Biochemist: The target is a winged helix-turn-helix transcriptional regulator from the Bacteroidota/Chlorobiota group: MRIFAKTDVEMDNVELNAKKLEQLASRLKAIAHPVRIAIIEMLSNDSRLSVTEIYQLLDIEQAAASHHLNIMKNKGILESRREGKKIFYSLQNESLSEIIQCVNKCKD

The starting design is a 74-residue minibinder: MSEREAVRELARIVAESPYFSRELREAGRFLARRYSRRSRSGFSRRERRLARRFIRFLGRFDPAAREILERLFQ

A model of the two together, with the target as the first chain:
Amino acid sequence: MRIFAKTDVEMDNVELNAKKLEQLASRLKAIAHPVRIAIIEMLSNDSRLSVTEIYQLLDIEQAAASHHLNIMKNKGILESRREGKKIFYSLQNESLSEIIQCVNKCKD
Amino acid sequence: MSEREAVRELARIVAESPYFSRELREAGRFLARRYSRRSRSGFSRRERRLARRFIRFLGRFDPAAREILERLFQ
Repeated sequence: MRIFAKTDVEMDNVELNAKKLEQLASRLKAIAHPVRIAIIEMLSNDSRLSVTEIYQLLDIEQAAASHHLNIMKNKGILESRREGKKIFYSLQNESLSEIIQCVNKCKD
Repeated sequence: MSEREAVRELARIVAESPYFSRELREAGRFLARRYSRRSRSGFSRRERRLARRFIRFLGRFDPAAREILERLFQ
């Protein structure tokens, strides 16, 4: 039995907790962008939209929309699914829509 | 980074984002300041209420982090 086993486990847990909080901060930063907030709002209520629908609704270039969508997918905010020739995006978790709605409604 | 530094970063992001309510941004500013000092005083009843609001919103966003945040603000 190693004398340092308890200390090693405690240090590993602290580092793991800090990394989880860093990931939360990174995901929160990814949401705190006007285009990405608009995407979340468009995908609320269990909506699914293609890349074409998203960039047309936002009135931005396809490459710009794809850039935001890729960031949000890589951060676990969105998920994608191919259906036929099109790729559709939706919220990874329904609670993401609730957080945005609650923030807007909790203006005071 | 450390847990304390990560909490400060979360609080700062909330405090500086115009997309959150004024109340939530105020909680973020308070917590960022609280964790930037070498204070060891406990949280008052009001401060715990602010922290719980902060945790409730962030915990809905990332349920895995909820337990960690609740422990840090006990």

Where does it sit?

Structural biologist: Every structure and binding outcome here is a computational prediction, not a measurement. The binder covers a largely hydrophobic surface including the target's Leu21, Leu24, Leu28, Ile31 and Ile99, flanked by Lys20, Arg27 and Lys29. It uses helices 1, 3 and 4 and the loop after helix 1.

Biochemist: What does S17T do in that loop?

Structural biologist: It is expected to help. Ser17 only grazes the target's Ala32, whereas threonine rests against it, probably thanks to its extra methyl group. This mutant becomes the current lead.

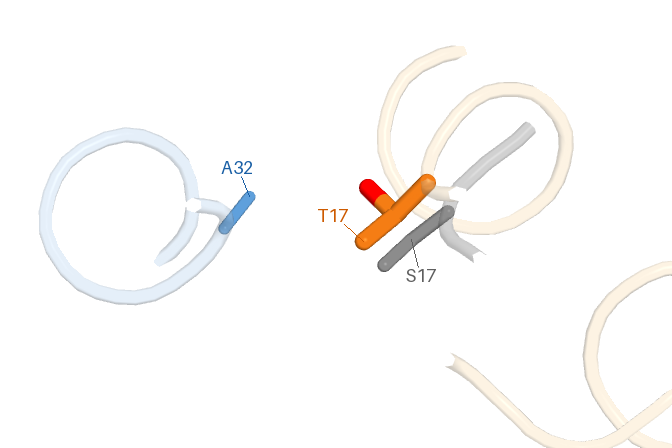
S17T beside the target's Ala32, with the old side chain gray, the new one orange and target residues blue. The close-ups each come from a single predicted structure, whose polar contacts are dashed; the text follows the consensus of the predictions, so the two can differ.

Biochemist: And L10M/F61L, in helices 1 and 3?

Structural biologist: Predicted affinity is higher, and both are kept. Met10 retains leucine's contacts with the target's Leu21, Leu24 and Ala25 and also reaches Leu28. Leu61 gives up the target's Ile77 and Leu96 but stays among Leu24, Leu28, Ile31 and Ile99, adding a backbone hydrogen bond to Arg27. Either replacement could be responsible.

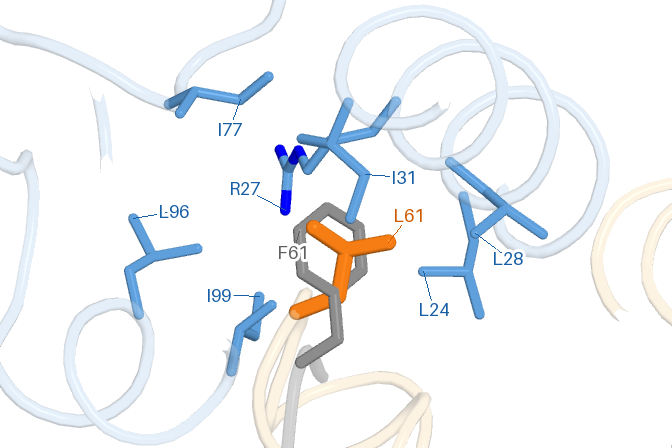
F61L among the target's Leu24, Arg27, Leu28, Ile31 and Ile99.

Biochemist: What about Y19I/R60L?

Structural biologist: The pair is predicted to strengthen binding and joins the current lead. In the loop, Ile19 loses tyrosine's hydrogen bonds to the target's backbone but still lies against Pro34, Ile37 and Val103. In helix 3, Leu60 trades arginine's salt bridge with the target's Glu98 for contact with Ile99. Nonpolar fit may matter more here than those polar bonds.

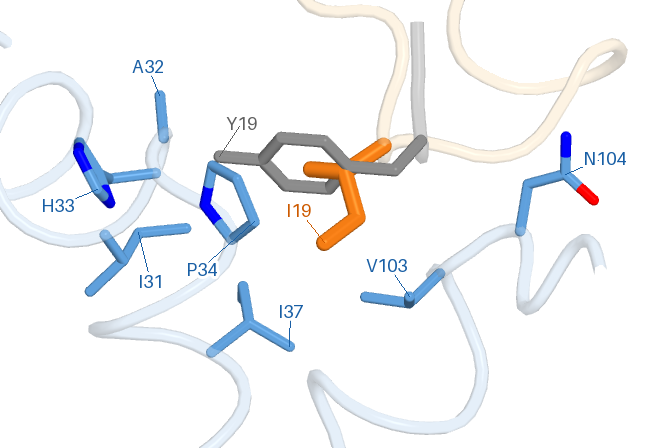
Y19I near the target's Ala32, His33, Pro34, Ile37 and Val103.

Biochemist: How does E9N/F20Q fare?

Structural biologist: Predicted affinity is far lower. Asn9 cannot replace Glu9's salt bridge to the target's Lys29. Polar Gln20 leaves the target's Leu28, Ile31 and Ala32, where phenylalanine sits, for Val103 and Asn104, and neighboring backbone hydrogen bonds disappear. Either loss could be costly, and the current lead stays.

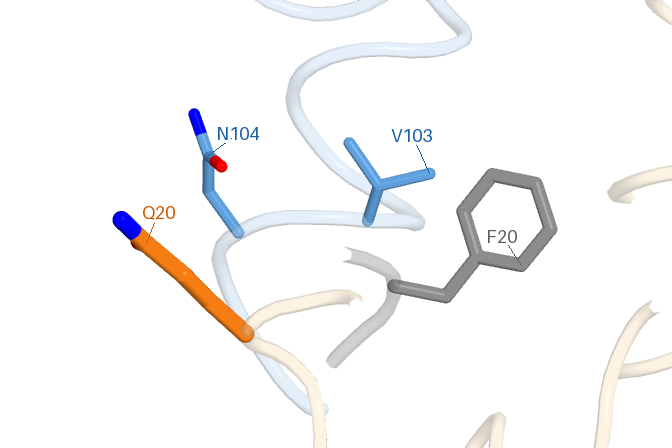
F20Q by the target's Val103 and Asn104, with the old binder laid onto the new pose.

Biochemist: And M1L/P18K?

Structural biologist: Predicted binding hardly moves, so neither is adopted. At the binder's tip, Leu1 still touches the target's Glu22, without Met1's backbone hydrogen bond. Loop residue 18 only skims the target's Asn104 either way. Both positions seem peripheral.

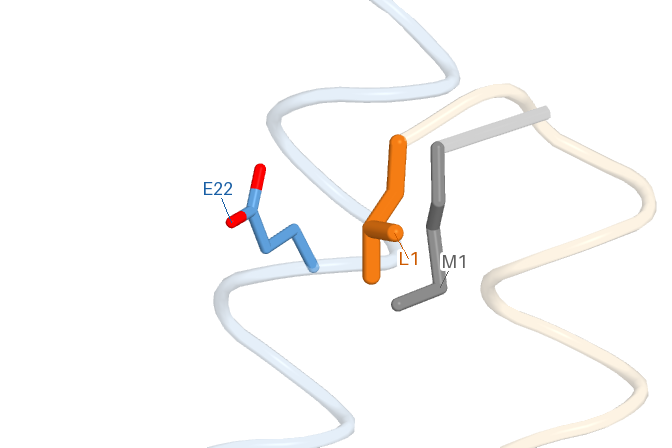
M1L next to the target's Glu22.

Biochemist: What happens with I13V/A65R?

Structural biologist: The predicted effect is neutral, leaving the current lead in place. The smaller Val13 preserves helix 1's contacts with the target's Leu28 and Lys29. In helix 4, Arg65 reaches the target's Lys20, but repulsion between like charges may cancel any benefit.

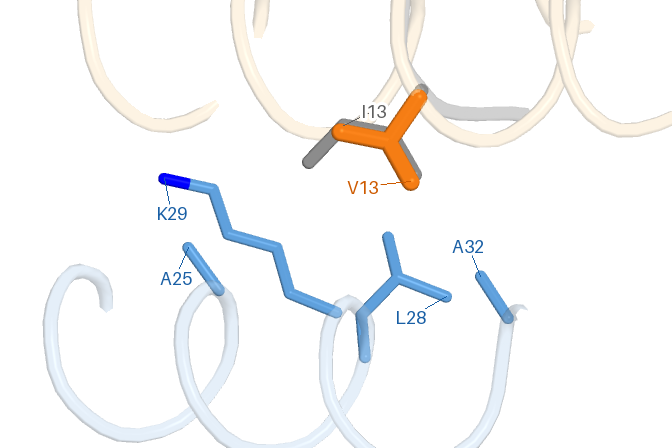
I13V facing the target's Ala25, Leu28, Lys29 and Ala32.

Biochemist: What about a negative charge in helix 4, A64E?

Structural biologist: It is expected to make little difference and is not kept. Glu64 forms a salt bridge with the target's Lys20, which alanine scarcely reaches. Such surface pairs often gain little, because water already stabilizes both charges.

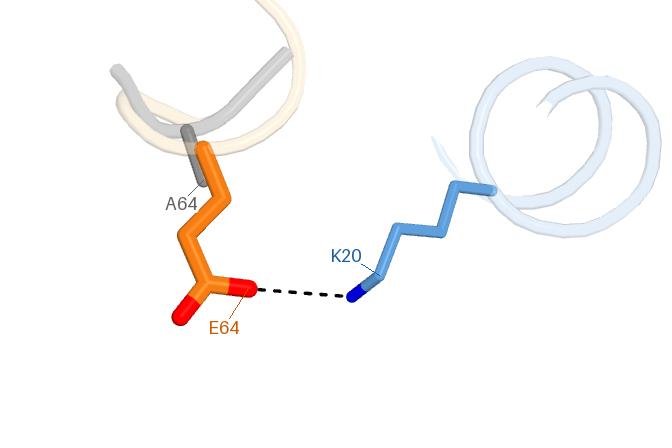
A64E beside the target's Lys20.

Biochemist: And L58Y, in helix 3?

Structural biologist: That is expected to hurt badly, and it is dropped. Leu58 rests on the target's Leu24, but with tyrosine the binder has no reliable modelled placement. A bulky ring with a polar hydroxyl plausibly fits this hydrophobic spot poorly.

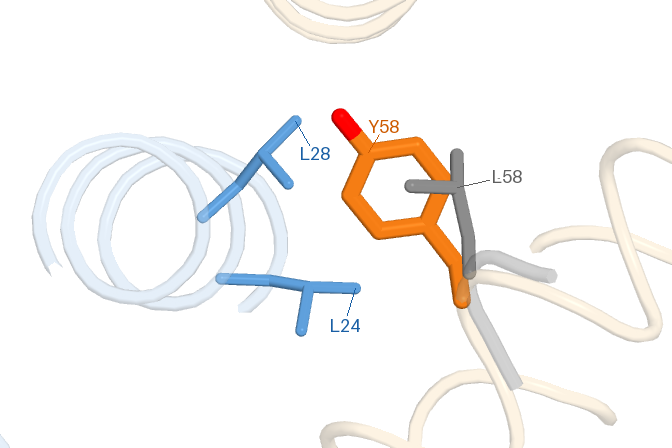
L58Y with the target's Leu24 and Leu28.

Biochemist: What does F57Q/L69R do?

Structural biologist: It is predicted to weaken binding sharply and is set aside. In the current lead, Phe57 covers the target's Leu28 and Cys102, while Leu69 in helix 4 meets Leu21. The mutant's position is too uncertain to read contacts from, but both replacements make a hydrophobic contact residue polar, a likely cause.

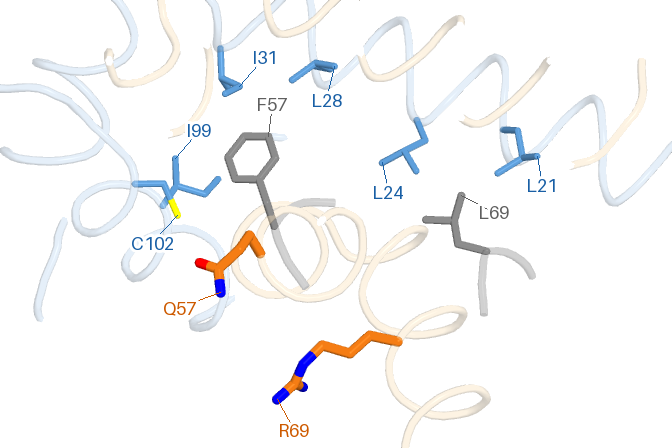
F57Q/L69R laid onto the earlier design's pose, near the target's Leu21, Leu28 and Cys102.

Biochemist: And L24M/L58F, in helices 2 and 3?

Structural biologist: The predicted effect is negative, so the current lead stands. The binder's Met24 makes closer contact with the target's Cys102, and Phe58 touches the target's Leu28 as well as Leu24. However, the binder's Leu60 loses its backbone hydrogen bond to the target's Ser95. Given the tyrosine result, I suspect a ring at 58 crowds the interface.

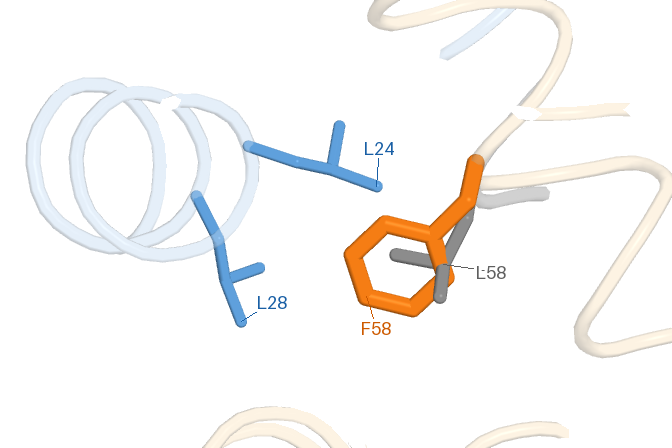
L58F against the target's Leu24 and Leu28.

Biochemist: How about F20L/F57I/L60N/R71Q?

Structural biologist: Predicted affinity falls steeply, and none is retained. No dependable arrangement of the complex emerges. The binder's Phe20 and Phe57, both on the target's Leu28, shrink, and Leu60, on Ile99, turns polar. Arg71 hardly reaches the target, so I suspect the other three, without being able to separate them.

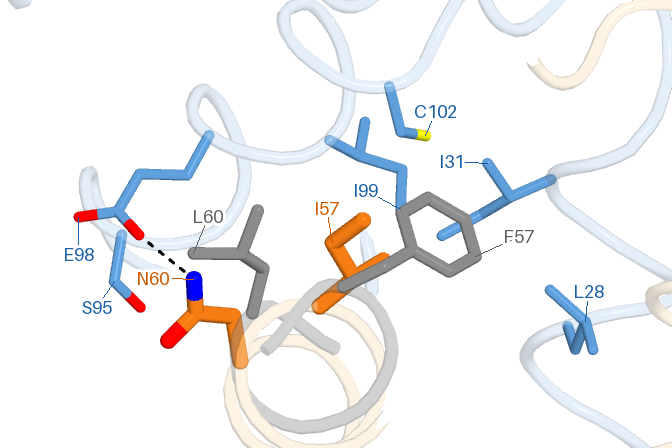
L60N and F57I near the target's Leu28, Glu98, Ile99 and Cys102.

Biochemist: What about I13V/L61F?

Structural biologist: This is expected to hurt, so it is passed over. Val13 keeps isoleucine's partners, and Phe61 even adds packing against the target's Arg27 and Leu96. Since I13V appears in a neutral mutant, the ring is the likelier cause, perhaps being too bulky for this hollow.

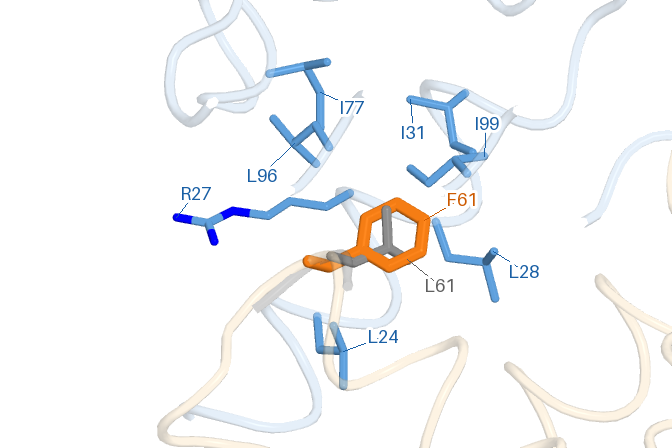
L61F among the target's Leu24, Arg27, Leu28, Ile31 and Leu96.

Biochemist: And A6L/L69M?

Structural biologist: Predicted affinity is about level, and the current lead is unchanged. In helix 1, Leu6 adds the target's Glu22 to alanine's contact with Leu21, while the binder's Met1 lets go of Glu22. Residue 69 moves from the target's Leu21 to Leu24. These look like even exchanges.

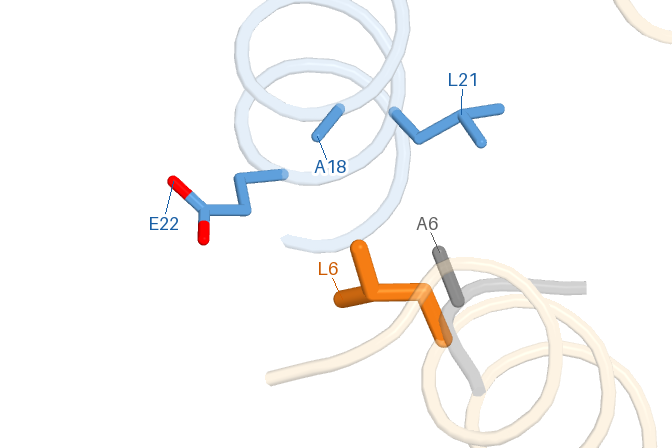
A6L by the target's Ala18, Leu21 and Glu22.

Biochemist: What does A6L/V14I/R22P/L61I do?

Structural biologist: It is predicted to strengthen binding, and all four enter the current lead. Leu6 again takes over the target's Glu22, Ile14 meets Leu28 as valine does, and binder residue 22 has no lasting target contact before or after. Ile61 keeps leucine's hydrophobic partners and packs against the target's Arg27, losing the backbone hydrogen bond. The fit may be snugger, but the contacts single out no cause.

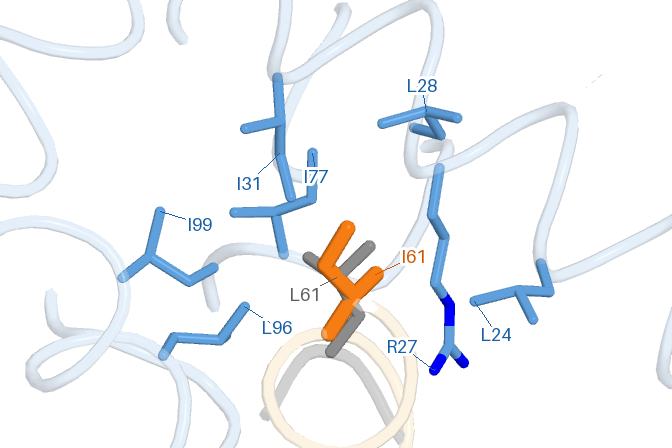
L61I amid the target's Leu24, Arg27, Leu28, Ile31 and Ile99.

Biochemist: And L6R?

Structural biologist: No real change in binding is predicted, so Leu6 stays. Arginine keeps the target's Leu21 and Glu22 and reaches Ala25. Its long hydrocarbon stem can probably stand in for leucine.

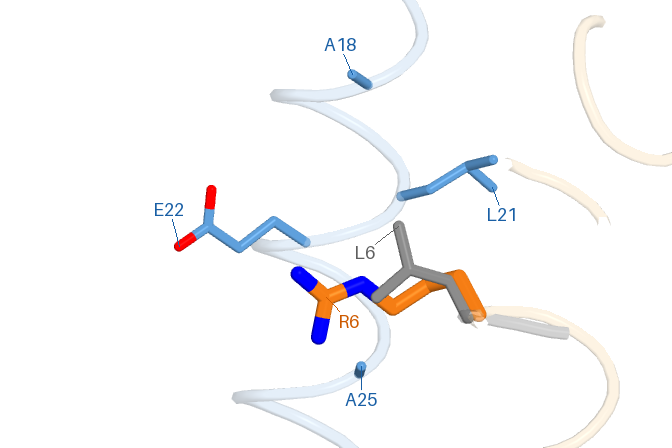
L6R alongside the target's Leu21, Glu22 and Ala25.

Biochemist: What about reverting with M10L/I19Y?

Structural biologist: Predicted affinity is lower, and neither is taken up. Leu10 touches the same target residues as methionine. Tyr19 regains hydrogen bonds to the backbone of the target's Ala32 and His33, but loses Ile37, Val103 and the backbone bond with Asn104. That points toward position 19, though it is not tested alone.

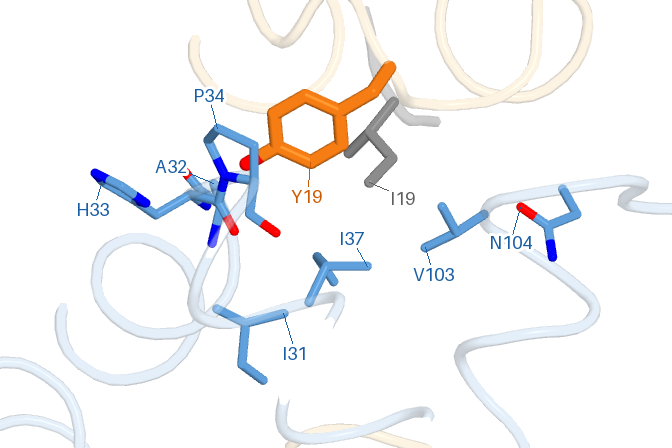
I19Y near the target's Ala32, His33, Ile37, Val103 and Asn104.

Biochemist: And F20L by itself?

Structural biologist: The predicted effect is negligible, and Phe20 remains. Leucine gives up the target's Leu28 and Ala32 and merely brushes Cys102, Val103 and Asn104. The ring seems dispensable here, so F20L alone probably does not explain the steep fall with F20L/F57I/L60N/R71Q.

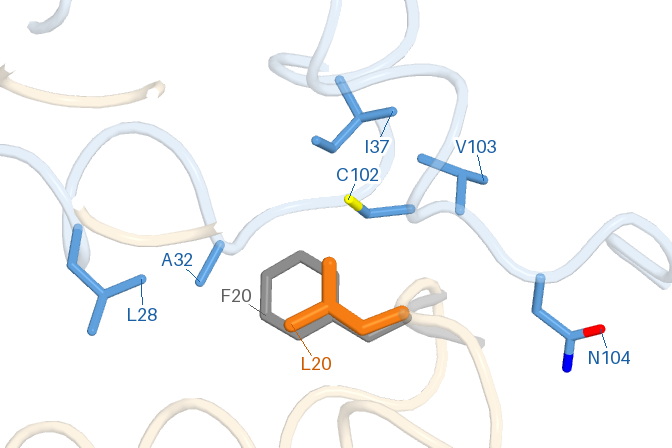
F20L with the target's Leu28, Ala32, Cys102, Val103 and Asn104.

Biochemist: How does L24E/I68T fare?

Structural biologist: Binding is expected to stay much the same, so the current lead holds. The binder's Glu24 moves closer to the target's Cys102. In helix 4, Thr68 keeps the target's Asn17 and Leu21 but loses Lys20. Both sites apparently tolerate polarity.

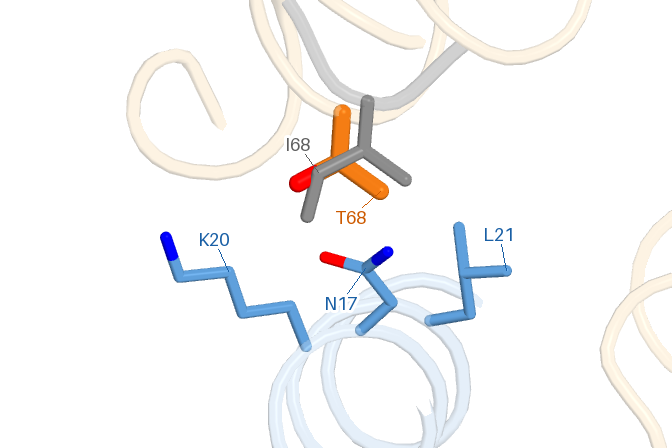
I68T facing the target's Asn17, Lys20 and Leu21.

Biochemist: And E3K/E9V/I61F/A65M?

Structural biologist: The predicted effect is strongly negative, and the mutant is discarded. Lys3 still touches the target's Leu21, and Met65 gains Lys20 and Leu21. But Val9 forfeits the salt bridge to the target's Lys29, Phe61 extends to Ile77, and the binder's Asp62 loses its salt bridge with the target's Arg27. Positions 9 and 61 are plausible causes, echoing earlier mutants.

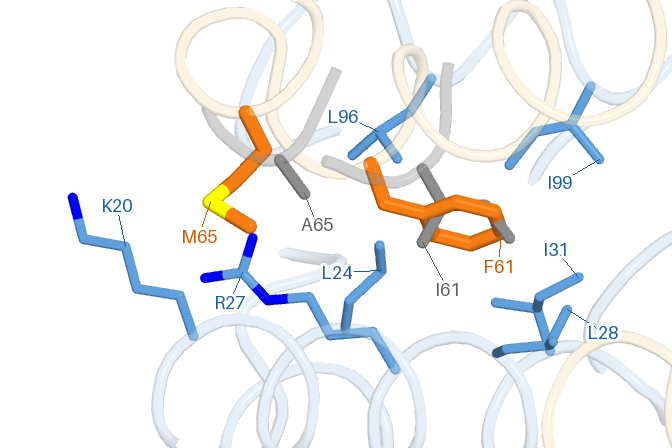
I61F and A65M near the target's Lys20, Leu24, Arg27, Leu28 and Ile31.

Biochemist: Which design comes out best overall?

Structural biologist: The current lead, carrying A6L/M10 in place of Ala6 and Leu10, together with V14I/S17T/Y19I/R22P/R60L/F61I. Its modelled interface is confident, and its predicted affinity is far above the starting design's: MSERELVREMARIIAETPIFSPELREAGRFLARRYSRRSRSGFSRRERRLARRFIRFLGLIDPAAREILERLFQ

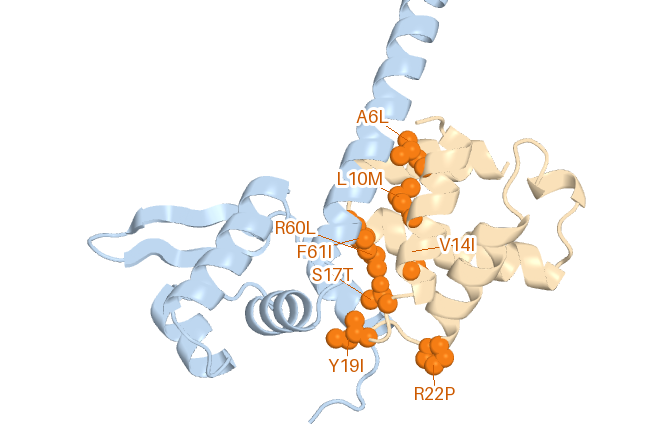
The final complex, with the target pale blue, the binder pale orange and side chains that differ from the start as orange spheres.

Biochemist: So what does this target want from a binder?

Structural biologist: The predictions favor close hydrophobic cover of the target's Leu24, Leu28, Ile31 and Ile99, supplied by the binder's Met10, Ile13, Ile14, Phe57, Leu58, Leu60 and Ile61. In the loop they favor Thr17 against the target's Ala32 and Ile19 against Pro34, Ile37 and Val103, with phenylalanine or leucine at 20. The binder's Glu9 and Asp62 look worth keeping opposite the target's Lys29 and Arg27, while binder positions 1, 6, 18, 64 and 68 appear forgiving.

They disfavor aromatic rings at binder positions 19, 58 and 61 and, more tentatively, glutamine at 20 or 57, asparagine at 60 and arginine at 69. Most of this comes from combined replacements, so individual roles remain inferences. Overall, the predictions favor nonpolar side chains of the right size over simply adding contacts or salt bridges.